# Mutating a helical minibinder against a HicB family antitoxin

The target, a bacterial HicB family antitoxin from a type II toxin-antitoxin system: MILDIIVKKTDDGFTAEIPSLKGCESWAHDEETVLDKILEIASFYLKIDTLKKLKLDKARVSKNKSVYKLVVEKEFL

The starting binder, 69 residues long: QQQQQQQQQEQLEQLIKKAEAALAARIEAKKEAAKTGDTNKETREKIYKLLEEVLKILREIRKVREELA

This is the structural model for those sequences.
Amino acid sequence: MILDIIVKKTDDGFTAEIPSLKGCESWAHDEETVLDKILEIASFYLKIDTLKKLKLDKARVSKNKSVYKLVVEKEFL
Amino acid sequence: QQQQQQQQQEQLEQLIKKAEAALAARIEAKKEAAKTGDTNKETREKIYKLLEEVLKILREIRKVREELA
Repeated sequence: MILDIIVKKTDDGFTAEIPSLKGCESWAHDEETVLDKILEIASFYLKIDTLKKLKLDKARVSKNKSVYKLVVEKEFL
Repeated sequence: QQQQQQQQQEQLEQLIKKAEAALAARIEAKKEAAKTGDTNKETREKIYKLLEEVLKILREIRKVREELA
């Protein structure tokens, strides 16, 4: 299963969201931190007991927006 | 043994409900800010603090799940 993570740079930090998971959003001062947070929230939505089963692949980068692919192994769902 | 496992499952259920309530509170706060167009820094940091509470609970859930495994 592959989900999109949309990271946007803002005036005071970064936002991250997973549009396919309603309300799965986070904010942080830097991109690394916001990704860590969105992964933890996503694991709750997906009922996954460890973050090791989540893989990130940076798919597209633009000026103020980055798109990551969150890869989730189906056997852990 | 069996009683301990049952107690940990009850703790897990309570933590999940607590996480759902905290996440709902954060979603509501963010929805209200969007409705009023309020994008100031204080509002964003309030929503950030609600996120930190959610993350803290999620980490406790993960720990309990590992103990049950």

The site on the target combines a helical face (K37, E40, I41, F44, Y45), a strand (E25, S26, W27) and loop residues (D12, K22, G23). The binder covers it with two helices, the first supplying positions 16 to 30 and the second positions 44 to 62. All structures and binding outcomes here are computed, not measured.

Each step mutates the best design so far, called the reference, and is compared with it. Mutations always refer to the binder.

## 1. R59A

Computationally, the binder carrying R59A binds comparably to the reference. R59, on helix 2, forms a salt bridge with the target's E40, while alanine makes no lasting contact. That ion pair seems to add little, as is common for bridges exposed to water. R59 stays.

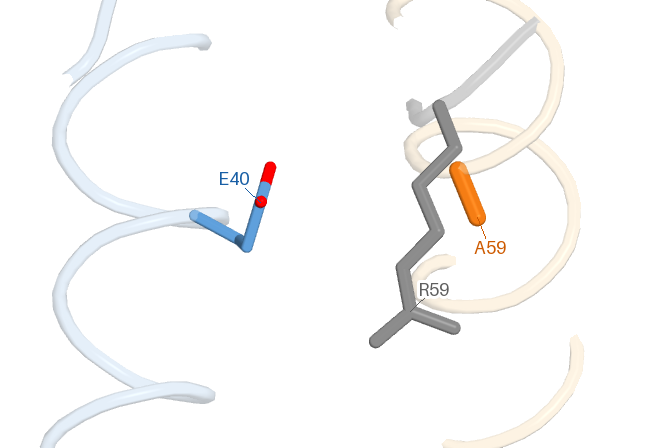
R59A beside the target's E40, with the old side chain in gray, the new one in orange and target residues in blue. The close-ups each come from a single predicted structure, whose polar contacts are dashed; a bond that most other predictions lack is treated as absent in the text.

## 2. Y48F+L51F

If the binder undergoes Y48F+L51F, its complex is predicted to form less readily. On helix 2, Y48 rests on the target's W27, and L51 on the target's S26 and I41. The variant has no reliable modelled placement, so its contacts are unknown. Losing the hydroxyl or crowding position 51 could each be responsible, and neither mutation is kept.

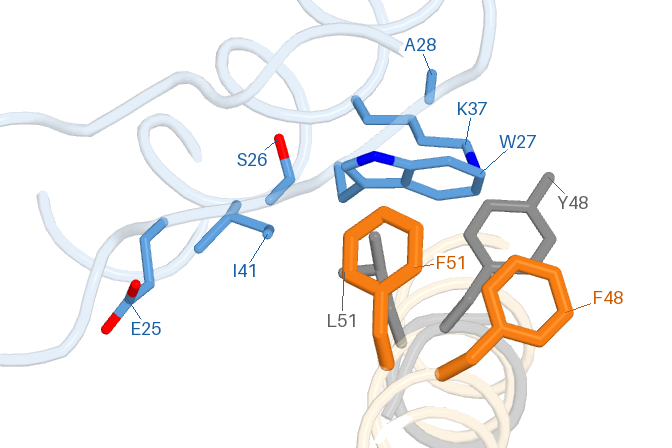
Y48F+L51F with nearby target residues, including S26, W27 and I41.

## 3. L23Y+K30S

For the L23Y+K30S variant, predicted binding deteriorates. On helix 1, L23 lies against the target's Y45, and K30 both touches and forms a salt bridge with the target's E25. The variant's position on the target is uncertain. Tyrosine adds bulk and serine removes the charge, but their effects can't be separated here. Both are dropped.

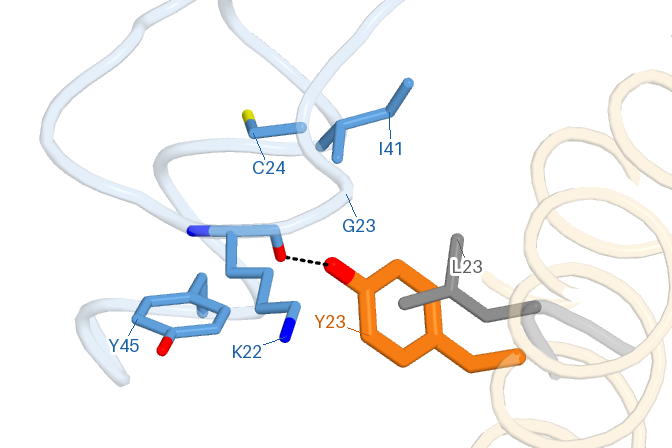
L23Y near the target's K22, G23, I41 and Y45.

## 4. L58E

The computed binding outcome for L58E, against the reference, is a loss. L58, on helix 2, covers the target's I41 and F44, and the variant finds no convincing arrangement. Glutamate would put a charge on a hydrophobic patch, close to the target's own acidic E40, which plausibly explains the result. Leucine stays.

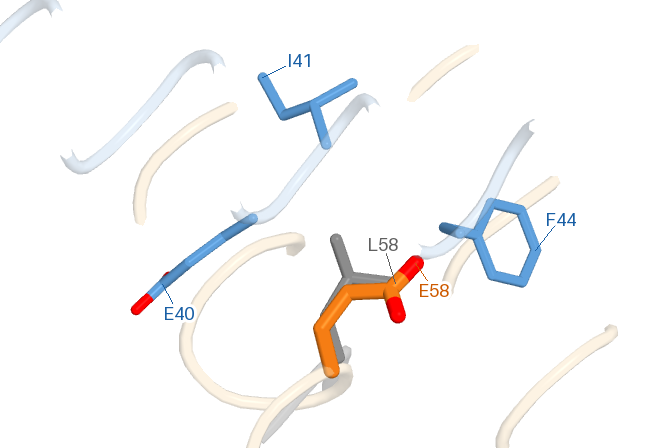
L58E, laid onto the earlier design's pose, with the target's E40, I41 and F44.

## 5. A19I+R62Y

Computationally, the binder carrying A19I+R62Y binds less favorably than the reference. The binder's A19 (helix 1) touches the target's F44, and its R62 (helix 2) touches the target's L51. No dependable complex emerges for the variant. Isoleucine may be too large where a methyl group fits, or tyrosine may be a poor substitute for the flexible, charged arginine. The pair is discarded.

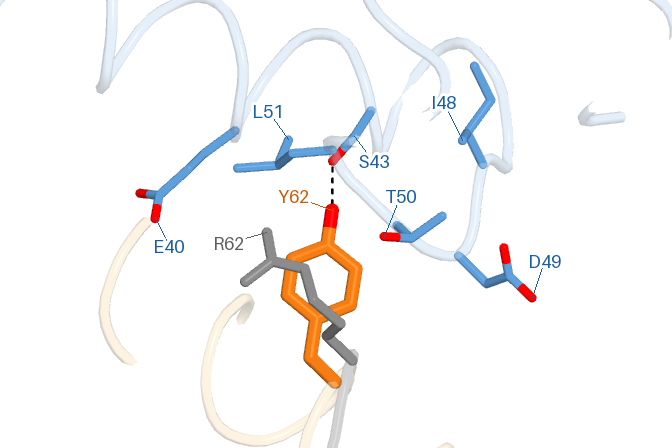
R62Y among the target's E40, S43, I48, D49, T50 and L51.

## 6. I27H+L58F

With I27H+L58F, the complex is expected to form less readily. I27, on helix 1, sits over the target's G23, where the lack of a side chain allows a close approach, and L58 covers the target's I41 and F44. Both mutations swap an aliphatic group for a rigid ring. The variant can't be placed with confidence, and this step doesn't show which ring is to blame. Neither is kept.

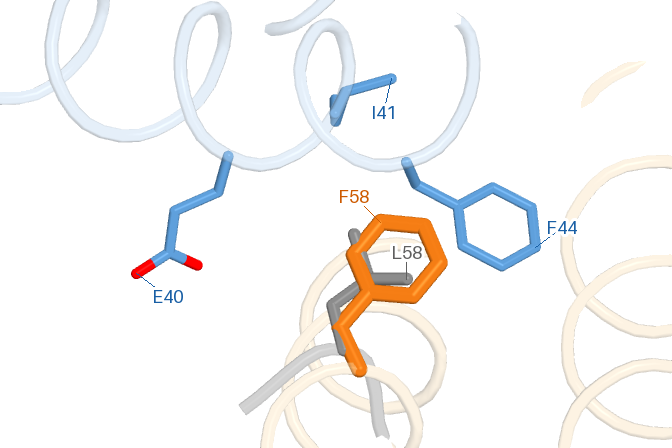
L58F facing the target's E40, I41 and F44.

## 7. K30H

For the K30H variant, modelled binding deteriorates. The binder's K30 runs along the target's E25 and pairs with its carboxylate, whereas the variant has no well-defined binding mode. Histidine is shorter and mostly neutral at physiological pH, so it probably can't replace that interaction. Lysine stays.

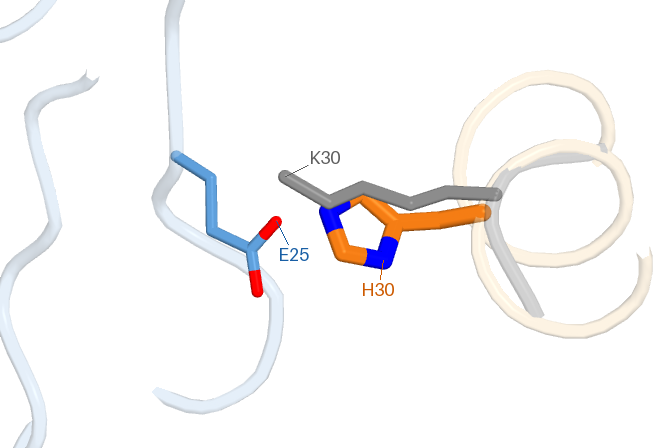
K30H, laid onto the earlier design's pose, with the target's E25.

## 8. L51I

The predicted outcome for L51I is a wash. The binder's leucine touches the target's S26 and I41, while isoleucine keeps S26 and lets go of I41. The position apparently tolerates a different branching at the same size. With nothing gained, the reference is unchanged.

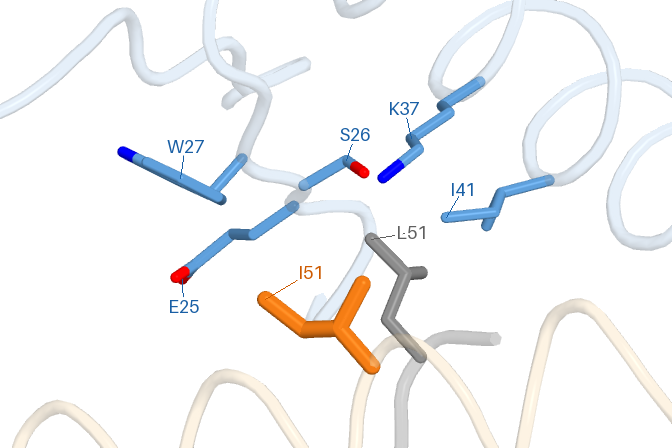
L51I with nearby target residues, including S26, W27 and I41.

## 9. R26H

Computationally, the binder carrying R26H binds more favorably than the reference. R26, on helix 1, leans on the target's E25 without a salt bridge. Histidine keeps that contact and adds a hydrogen bond to E25. A compact ring may suit this spot by offering both a flat surface and a polar nitrogen, with less flexibility to give up on binding. This variant becomes the reference.

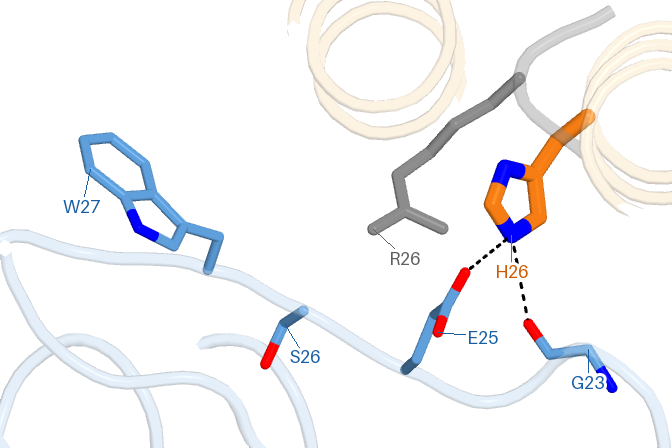
R26H beside the target's G23, E25, S26 and W27.

## 10. Y48H

If the binder undergoes Y48H, its complex is predicted to form more readily. Histidine rests on the target's W27, as tyrosine does. The binder's L51 now reaches W27 too, although its H26 loses close packing against the target's E25. The smaller ring may let helix 2 settle better around the tryptophan. The reference now carries R26H+Y48H.

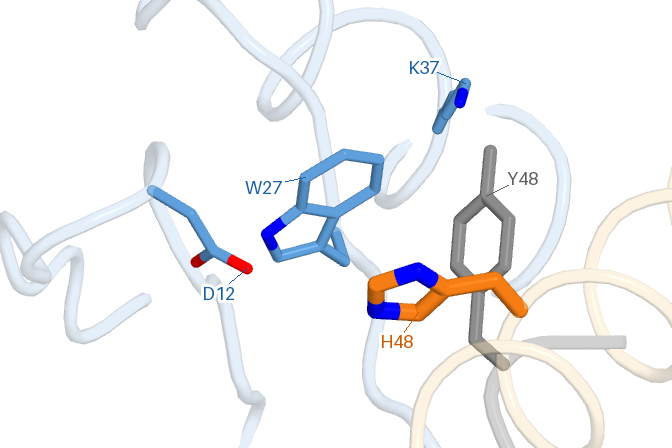
Y48H with the target's D12, W27 and K37.

## 11. H26N+R65K

For the H26N+R65K variant, predicted binding deteriorates. In the reference, the binder's H26 only grazes the target's E25, and its R65 (helix 2) only grazes the target's I48 and D49. Asparagine hydrogen-bonds to E25, and lysine holds no stable contact.

The rest of the interface shifts. The binder's I27 gains the target's K22, and the binder's L51 trades the target's W27 for E25, while the binder's I16 and E20 come off the target's F44. A hydrogen bond from position 26 is evidently no guarantee of a gain, though either mutation could cause the loss. Both are dropped.

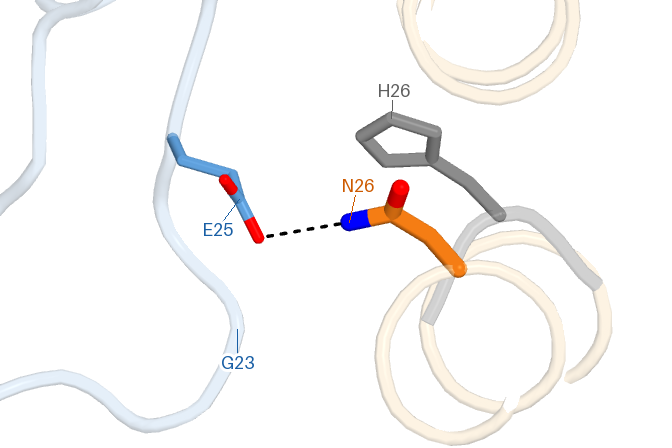
H26N near the target's G23 and E25.

## 12. L58F

The computed outcome for L58F, this time alone, is a large loss. Phenylalanine keeps leucine's contacts with the target's I41 and F44 and also reaches E40. However, the binder's L55 loses the target's E40, and the binder's L51 loses the target's W27. The ring probably takes up too much room and disturbs the seating of helix 2, so a side chain can touch more of the target and still fit worse. Leucine stays.

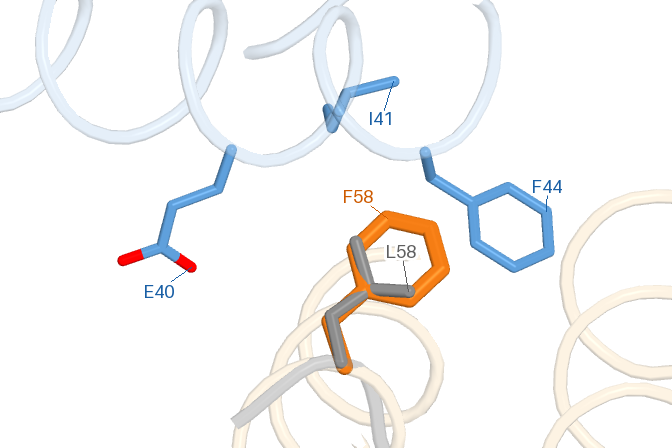
L58F against the target's E40, I41 and F44.

## 13. E52I

Computationally, the binder carrying E52I binds much less favorably than the reference. E52, on helix 2, forms a salt bridge with the target's K37, and the variant has no trustworthy placement. Isoleucine can't balance the lysine's charge and is less comfortable in a helix. This bridge appears to matter far more than the one removed in step 1, and E52 stays.

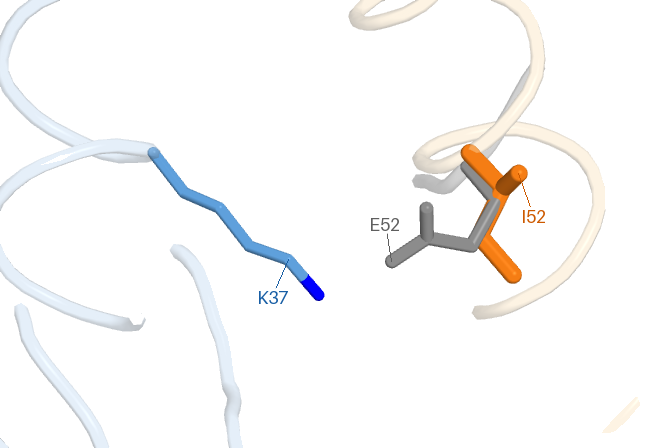
E52I opposite the target's K37.

## 14. R44F

With R44F, the complex is expected to form much less readily. The binder's R44, on helix 2, makes a salt bridge to the target's loop residue D12. Phenylalanine finds no lasting partner, and the binder's L51 loses the target's W27. A nonpolar ring offers little to an acidic loop, so this end of the helix probably loses an anchor. Arginine stays.

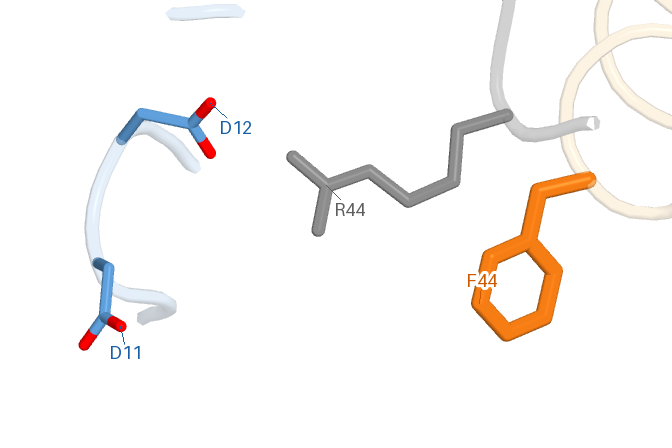
R44F near the target's D11 and D12.

## 15. L23R

For the L23R variant, modelled binding deteriorates sharply. In the current reference, the binder's L23 touches the target's F44 and Y45. Arginine keeps Y45 and hydrogen-bonds to the backbone of the target's K22, but leaves F44.

The binder's H26 gains packing on the target's G23 and E25, plus a hydrogen bond to E25. Meanwhile, the binder's I16 and E20 lose the target's F44, and its L51 loses the target's W27. The new polar contacts apparently can't pay for the lost hydrophobic cover, and the mutation is discarded.

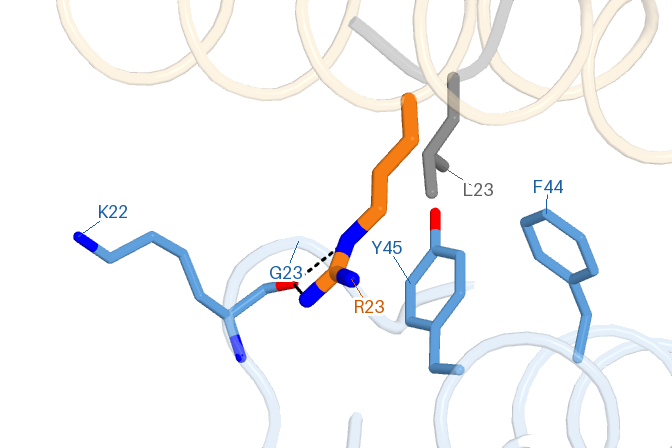
L23R among the target's K22, G23, F44 and Y45.

## 16. I16Y

The predicted outcome for I16Y is a large loss. Position 16, on helix 1, touches the target's F44 with either side chain, and no other contact changes. The contacts don't explain this result. Isoleucine stays.

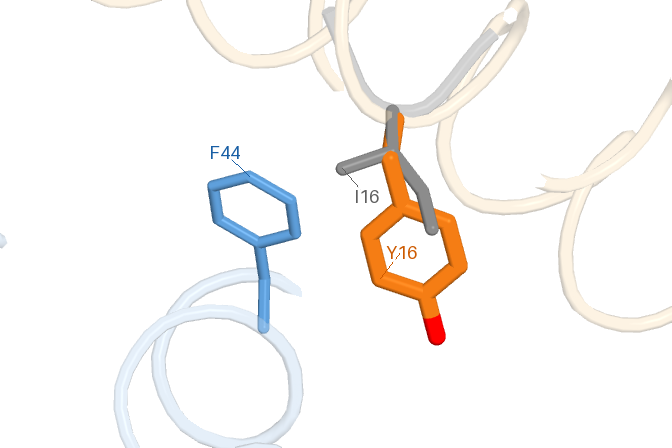
I16Y next to the target's F44.

## 17. K30Y

Computationally, the binder carrying K30Y binds far less favorably than the reference. Tyrosine can't reproduce lysine's salt bridge with the target's E25, and how the variant would sit is unclear. Together with K30H, and consistent with the pair containing K30S, this suggests that the position needs a long, positively charged side chain. K30 stays.

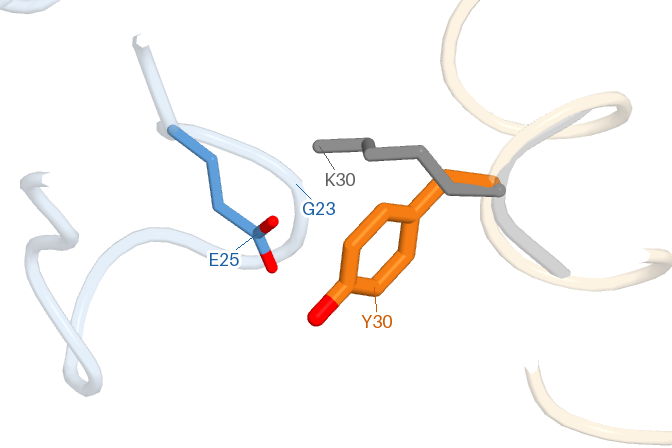
K30Y, laid onto the earlier design's pose, with the target's G23 and E25.

## 18. L23I+L58V

If the binder undergoes L23I+L58V, its complex is predicted to form more readily. I23 keeps leucine's contacts with the target's F44 and Y45, while the smaller V58 keeps F44 and gives up I41. The binder's H26, I27 and R44 gain packing on the target's E25, K22 and D12, respectively. The binder's E20 loses the target's F44, and its L51 loses the target's W27.

Compact aliphatic side chains may let the helices sit closer, though neither mutation is tested alone. Losing the W27 contact, as several weaker variants also do, is evidently not decisive. Both mutations are kept.

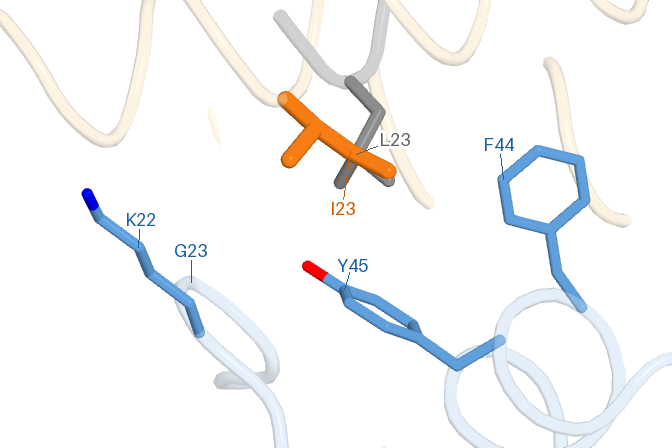
L23I among the target's K22, G23, F44 and Y45.

## The resulting design

The best design overall carries L23I+R26H+Y48H+L58V: QQQQQQQQQEQLEQLIKKAEAAIAAHIEAKKEAAKTGDTNKETREKIHKLLEEVLKIVREIRKVREELA

It is predicted to bind far better than the starting binder, and its interface is modelled with confidence.

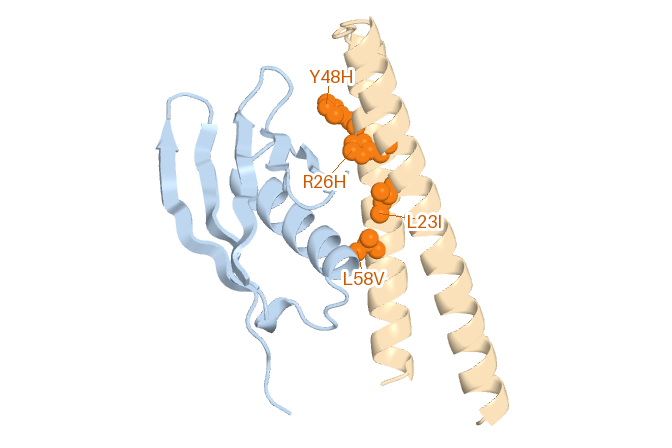
The whole final complex, with the target in pale blue, the binder in pale orange and the side chains that differ from the start as orange spheres.

## What this target wants from a binder

The predictions favor compact aliphatic side chains over the target's I41, F44 and Y45. The binder's I16, A19, I23, V58 and I61 surround F44, with I23 also on Y45, and its V54 and L55 cover I41. Avoid tyrosine at 16, arginine at 23, and glutamate or phenylalanine at 58. At binder position 51, leucine and isoleucine fare about equally.

Around that patch, the predictions favor complementary charges: binder K30 with target E25, binder R44 with target D12, and binder E52 with target K37. Every neutral replacement tried at these positions lowers predicted binding. The binder's R59 and R62 both pair with the target's E40 in the final model, but R59 looks dispensable when tested in the starting design.

Along the target's strand, the predictions favor histidine at binder position 26, against the target's G23 and E25, and at 48, against its W27 and D12. Each improves predicted binding as a single mutation. In the final model, H26 directs its hydrogen bond to the backbone of the target's G23. Overall, modest side chains that fit are favored over extra bulk or a new hydrogen bond that comes at the expense of packing on the target's F44.